Designing a minibinder for Leptospira PCu(A)C

The target is the copper chaperone PCu(A)C from Leptospira, or possibly one domain of it. The site considered here spans strands and loops, chiefly H36 to Y48, parts of R71 to R88 and R106 to Y114, and the terminal L144.

Target sequence: MLRKVNITNLGFLFLIQVNLFVFCHKSNSKTELWTHPVPDVAKTTAVYGEIQNQTESEISILSLKSNHYKRVEFHTMVEDKEGIMRMRKLEFPVSLKPKESIRLERNGTHLMLYDKQNMDGELEISIQYSNGTVKKQVVEKKSL

The starting binder has 66 residues and no reliably placed position on the target.

Starting sequence: MSKIIRFEFDDDNNTRVEFYLEDENILVQAFWLPGGTVYLAVTREDGTVSEATYKTKSKEVEVVIP

This is the structural model for those sequences.
Amino acid sequence: MLRKVNITNLGFLFLIQVNLFVFCHKSNSKTELWTHPVPDVAKTTAVYGEIQNQTESEISILSLKSNHYKRVEFHTMVEDKEGIMRMRKLEFPVSLKPKESIRLERNGTHLMLYDKQNMDGELEISIQYSNGTVKKQVVEKKSL
Amino acid sequence: MSKIIRFEFDDDNNTRVEFYLEDENILVQAFWLPGGTVYLAVTREDGTVSEATYKTKSKEVEVVIP
Repeated sequence: MLRKVNITNLGFLFLIQVNLFVFCHKSNSKTELWTHPVPDVAKTTAVYGEIQNQTESEISILSLKSNHYKRVEFHTMVEDKEGIMRMRKLEFPVSLKPKESIRLERNGTHLMLYDKQNMDGELEISIQYSNGTVKKQVVEKKSL
Repeated sequence: MSKIIRFEFDDDNNTRVEFYLEDENILVQAFWLPGGTVYLAVTREDGTVSEATYKTKSKEVEVVIP
């Protein structure tokens, strides 16, 4: 008496599920930057979001600039032994593998913008890459 | 129980800090201004903003969230 079990249908469903998961993960990444409004008296602000290398090659970020602020730096938040939150500057260059992203988060790595200047127009960050391109990214404002 | 966030300002580089409290959906922003003034802004979910300033000699600040 032969028992027939249709294994091919089970394997097919598994392969479809894995493929769909992979496609969904890759389709959502792009460079987007945002900030919270700051009081007029503030000479600094922070920028959050995501910076993605959308190329098929490894590239590095060599510098960051802004139209509204004199200096832009990568910073990260660390907690010391005493429980005090401190910021630490990260040095350029910052390397990104093909399709890799840097997430810029409120409690993590973020951009610090120093020495406020003329605030005319939209806030922009210019990203200078090692492949010679410069991307100008508008920074969106969010109340929360 | 109250939440306590501690941080330290630096005159040159660390002149601001902000905290987003996910459970409360509250944004807390603190700025170290010239003359030893701390400026606080608290933004709530409905978009209301509470602001306060105070003078201090200490660059170490505690924010207490009730």

Every structure and outcome here is computed, not measured, with changes in binding reflecting how a structure prediction model rates each interface. Each candidate is built from, and compared with, the parent, meaning the best design so far. Mutations always refer to the binder.

1. Problem: What follows from R6->Y, T15->L, R16->I and L27->W, on the binder's first three strands, where the old residues have no dependable contacts? Solution: The candidate underperforms in silico. Trading two positive charges for more hydrophobic surface yields no settled complex. A comparison between two uncertain poses says little about any one mutation.

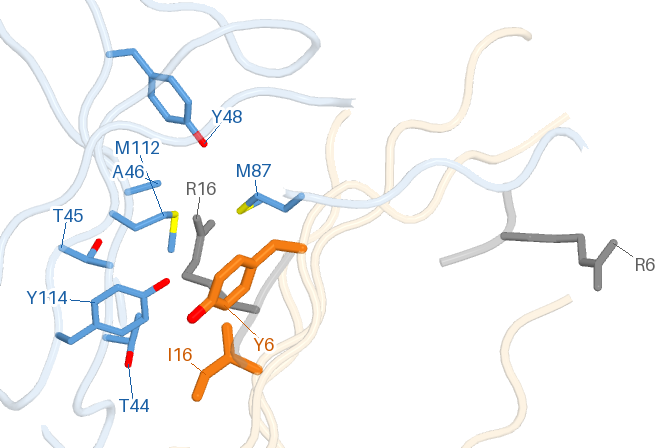
Close-up of R16->I and R6->Y with target T44, T45, Y48 and M112, showing old side chains in gray, new ones in orange and target residues in blue. Only one of the repeated predictions is pictured each time, with dashes for its possible hydrogen bonds; the text goes by what most predictions agree on, which may be fewer bonds.

2. Problem: E18, on strand 2, has no established partner. How does E18->I fare? Solution: It is predicted to diminish binding. Isoleucine generally suits a strand, but the binder's placement stays uncertain, so no contact explains the drop.

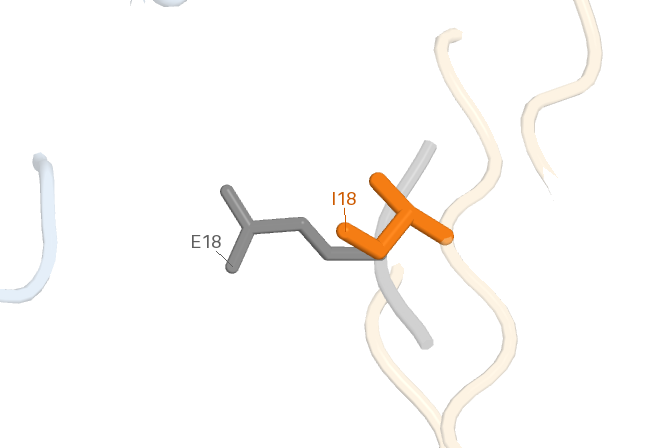
E18->I, with the old binder laid onto the new pose and no target residue close enough to draw.

3. Problem: What about R6->Q, E18->R and F19->L in strands, plus E45->K in a loop, all without known partners? Solution: This is a poorer predicted binder. Two charges are reversed, another is removed and an aromatic ring is lost, but no trustworthy interface emerges to show which matters.

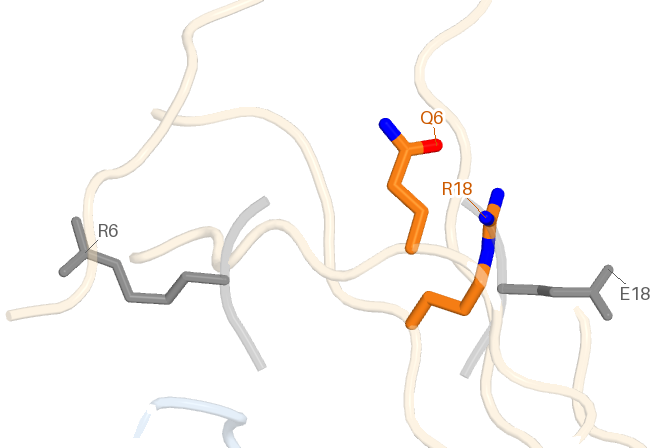
E18->R and R6->Q, with the old binder laid onto the new pose and no target residue within drawing range.

4. Problem: What do E18->T, F19->W, F31->H and E60->S do at strand positions whose contacts are unresolved? Solution: Together they are predicted to diminish binding. Removing two acids and exchanging two aromatic rings leaves the pose in doubt and the cause unknown.

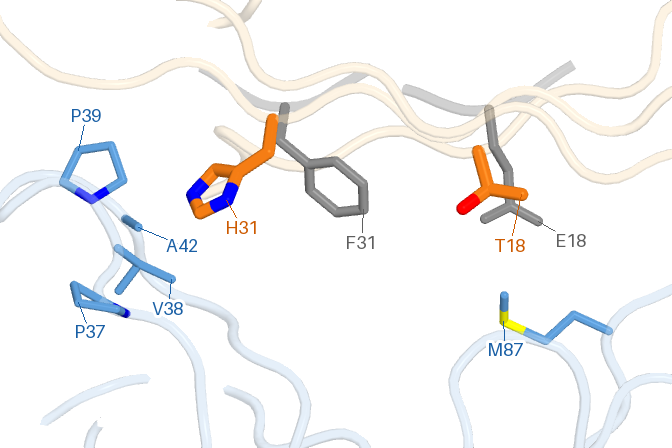
F31->H and E18->T near target P37, V38, P39 and A42, with the old binder laid onto the new pose.

5. Problem: Neither loop residue D12 nor Q29, on strand 3, has a defined contact. What comes of D12->V and Q29->L? Solution: The pair underperforms in silico. Both mutations give up hydrogen-bonding groups for hydrocarbon, and neither gains a credible partner.

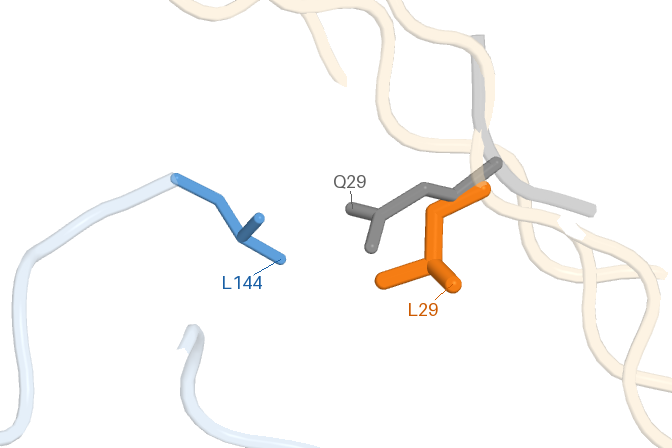
Q29->L near target L144, with the old binder laid onto the new pose.

6. Problem: How do E18->W and Y20->L fare on strand 2, where the parent's contacts are undetermined? Solution: They make a poorer predicted binder. The strand gains one aromatic ring and loses another, and the complex remains too uncertain to suggest a reason.

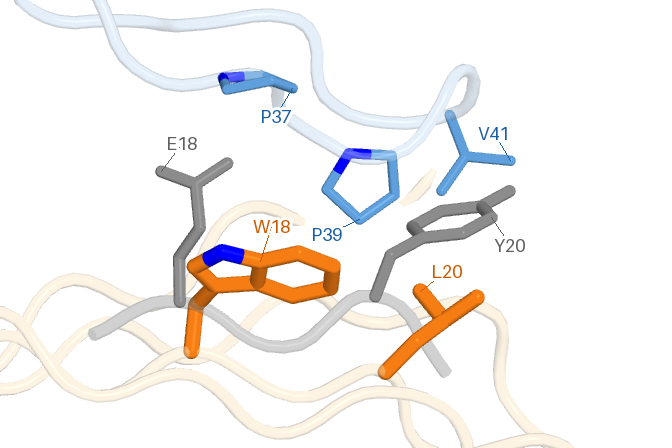
E18->W and Y20->L near target P37, P39 and V41, with the old binder laid onto the new pose.

7. Problem: What happens with E18->R, N25->Y and L27->R in strands and E45->L in a loop, none with assigned contacts? Solution: The set is predicted to diminish binding. The binder becomes considerably more positive without settling on the target, so the effect of charge cannot be isolated.

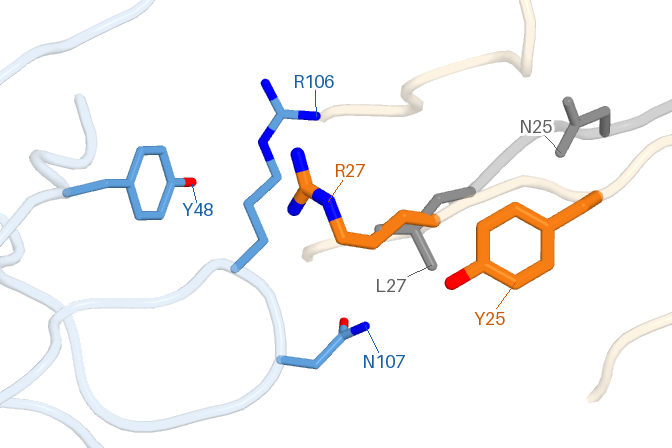
L27->R and N25->Y near target Y48, R106 and N107, with the old binder laid onto the new pose.

8. Problem: What is the effect of F7->L, E18->I, Y20->L and R44->L, at strand positions with no firm partners? Solution: The candidate underperforms in silico. Replacing rings and charges with aliphatic side chains produces no convincing interface, and the starting design remains the parent.

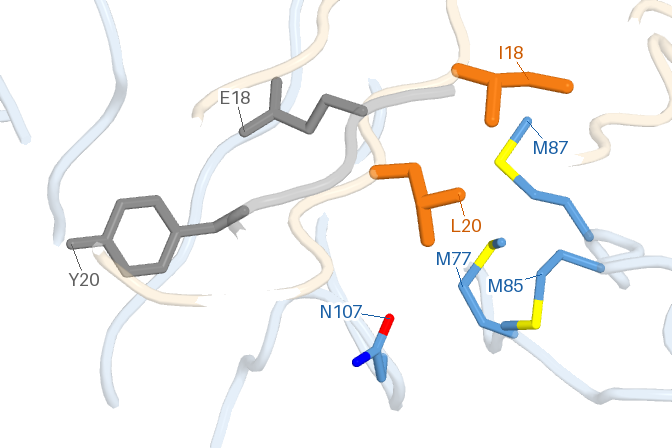
E18->I and Y20->L near target M77, M85, M87 and N107, with the old binder laid onto the new pose.

9. Problem: R16, on strand 2, and loop residue E45 have no reliable contacts. What do R16->M and E45->Y bring? Solution: They are predicted to boost binding greatly, and the candidate becomes the parent. A defined complex appears, with M16 nestled against target T44, T45 and M112, while binder Y45 only grazes target L144. Flexible, uncharged methionine probably suits this threonine and methionine patch better than arginine, though the two mutations are not tested separately. Isoleucine, tried in different company in candidate 1, brings no such gain, so hydrophobicity alone may not suffice.

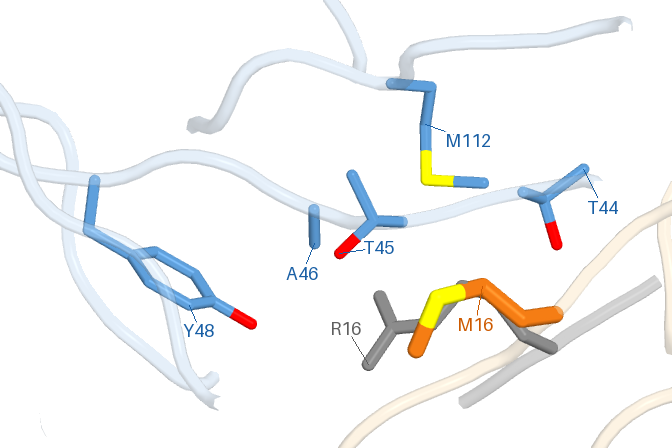
R16->M beside target T44, T45, A46, Y48 and M112.

10. Problem: Binder E18 now rests against target H36 and Y48 and hydrogen-bonds to Y48. What does E18->R do here? Solution: It is a far poorer predicted binder. R18 keeps that packing and hydrogen-bonds to target T35, T45 and Y48 and the backbone of H36 and A46, while binder L27 loses target L144. The contacts do not readily explain so large a drop, though the longer, positive side chain may shift the binder. Extra hydrogen bonds need not mean a better interface.

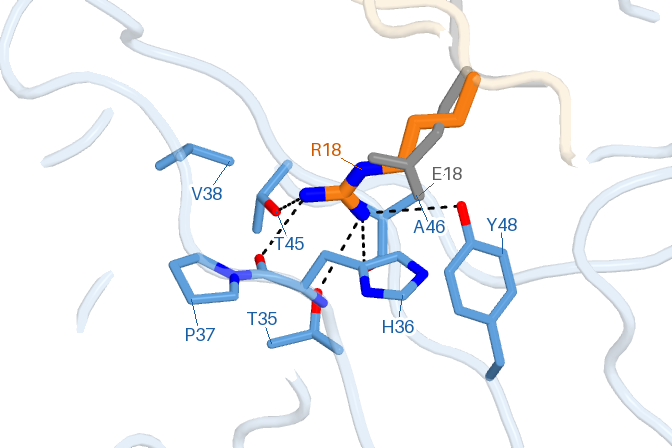
E18->R among target T35, H36, T45, A46 and Y48.

11. Problem: Binder F31, on strand 3, lies against target V38, P39 and A42. How does F31->R fare? Solution: It underperforms badly in silico. The binder no longer has a dependable pose, probably because this nonpolar loop surface offers nothing to compensate for burying a charge.

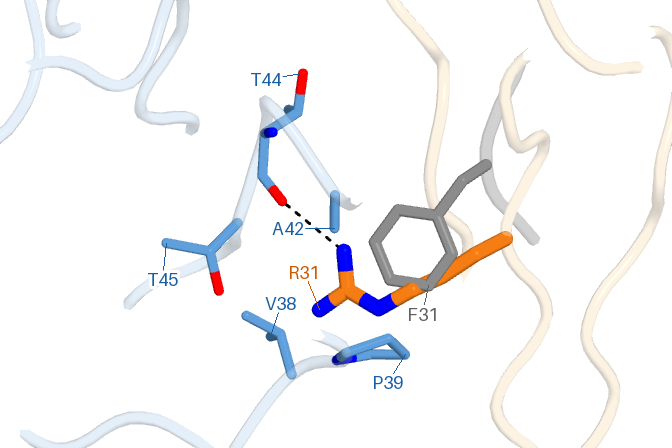
F31->R beside target V38, P39 and A42.

12. Problem: Binder F7, on strand 1, contacts target M85. What follows from F7->W? Solution: It is predicted to diminish binding sharply. W7 reaches target M77 as well as M85, and binder N13 gains contacts with target R71 and H75. However, binder F19 loses both methionines, and binder Y20 loses its backbone hydrogen bond to target N107. The larger ring probably crowds out F19 and disturbs strand 2.

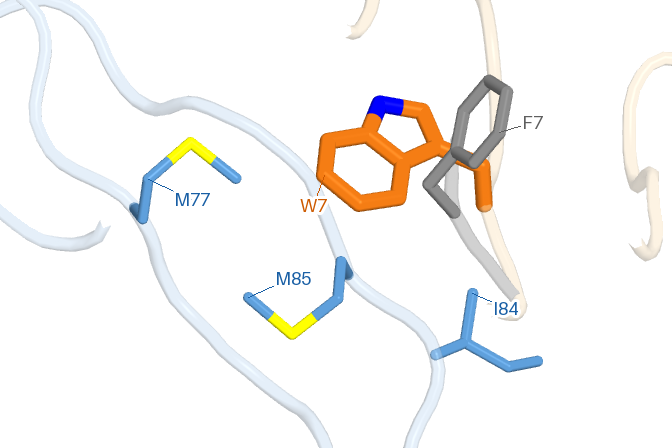
F7->W beside target M77, I84 and M85.

13. Problem: What does F31->L do where the binder's ring meets target V38, P39 and A42? Solution: It outperforms the parent in silico and is carried forward. L31 keeps P39 and A42, while binder M16 picks up V38 and lets go of target M112. Binder D12 also approaches the like-charged target D115. Unlike arginine, leucine preserves the nonpolar contact, which probably explains why it is tolerated, but the contacts do not clearly explain the gain.

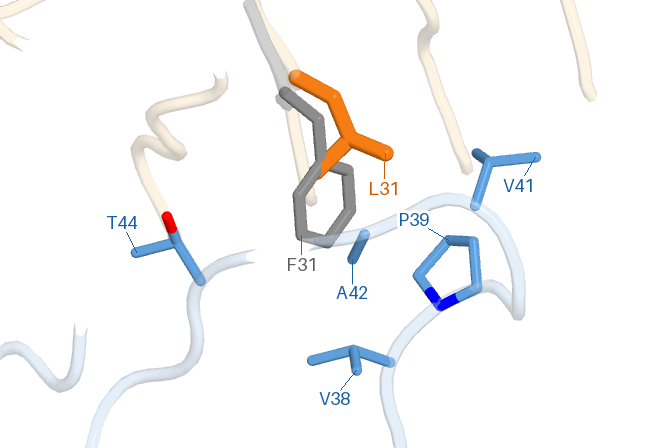
F31->L beside target V38, P39, V41 and A42.

14. Problem: Binder loop residue D10 touches target M87 and Y114 and hydrogen-bonds to Y114. What comes of D10->P? Solution: Predicted binding is essentially unchanged, and the parent stays. P10 keeps only M87. Binder D12 loses its salt bridge to target R71 and its contact with Y114, but escapes D115. Meanwhile binder T15 meets Y114, and M16 forms a backbone hydrogen bond to target T44. The gains and losses plausibly cancel.

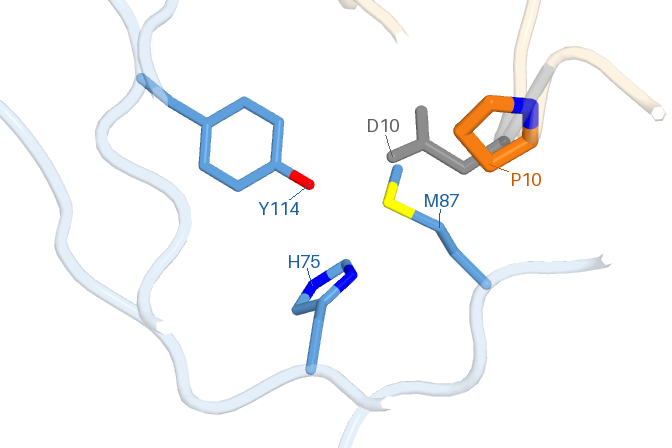
D10->P beside target H75, M87 and Y114.

15. Problem: In the parent, F7 touches target M85, D10 meets target M87 and Y114, N14 contacts target K43 with a backbone hydrogen bond to target T44, and Y45 brushes target L144. What do F7->D, D10->T, N14->L and Y45->V do? Solution: The result is a much poorer predicted binder, whose placement is no longer reliable. Putting a charge against M85 is a plausible cause, but any of the four mutations could contribute.

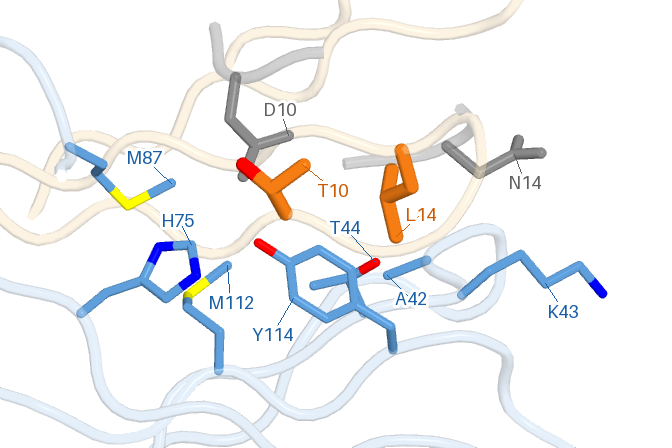
N14->L and D10->T near target K43, T44, M87 and Y114, with the candidate laid onto the earlier design's pose.

16. Problem: The parent's D10 meets target M87 and Y114, N14 meets target K43 and T44, L31 covers target P39 and A42, and Y45 skims target L144. What about D10->P, N14->D, L31->F and Y45->E? Solution: The combination is predicted to boost binding and becomes the parent. P10 sits against target H75 and M87, D14 keeps K43 but loses the backbone bond to T44, F31 regains V38, and E45 remains marginal. Binder T15 hydrogen-bonds to Y114, V17 reaches M87, M16 returns from V38 to M112, and D12 leaves target D115. Proline may steady the loop and aspartate may complement K43, but no mutation can be credited alone. Earlier, D10->P by itself is neutral and leucine beats phenylalanine at 31, so context seems to matter.

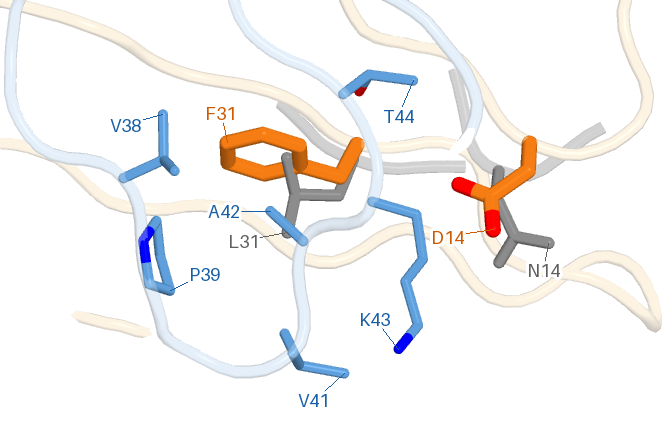
L31->F and N14->D beside target V38, P39, A42 and K43.

Candidate 16 is the best design overall, a far better predicted binder than the start, with a confidently modelled interface. It retains D10->P, N14->D and R16->M. Position 45 is back to glutamate, which suggests that M16 drives the gain in candidate 9.

Final sequence: MSKIIRFEFPDDNDTMVEFYLEDENILVQAFWLPGGTVYLAVTREDGTVSEATYKTKSKEVEVVIP

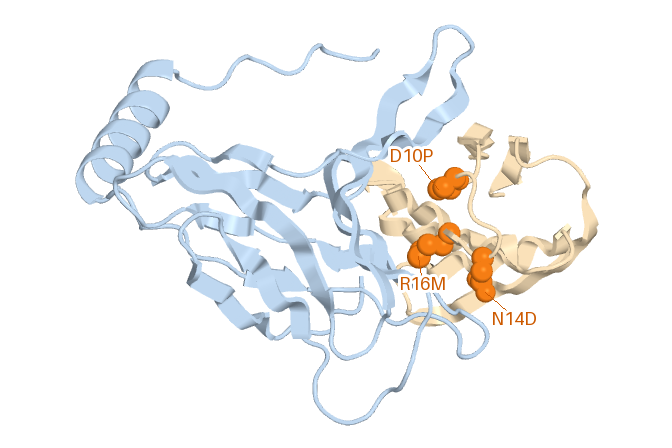
The whole final complex, with the target pale blue, the binder pale orange and side chains that differ from the start as orange spheres.

What does this target want? The predictions favor a binder sheet that pairs edge to edge with the target, through backbone hydrogen bonds from binder R6 and E8 to target M85. They favor methionine at binder position 16 against target T44, T45 and M112, phenylalanines at 7 and 19 over the target's M77 and M85 patch, and leucine or phenylalanine at 31 on the target's V38 to A42 loop. Binder P10 and V17 cover target M87, while Y20 and L27 meet target L144.

Among polar contacts, the predictions favor keeping binder E18 hydrogen-bonded to target Y48. The final model also pairs binder E8 and E60 with target R86, D12 with target R71, and T15 with target Y114, and places D14 beside target K43, though these are not tested singly. The predictions argue against arginine at 18 or 31, tryptophan at 7 and, less certainly, a charge at 7.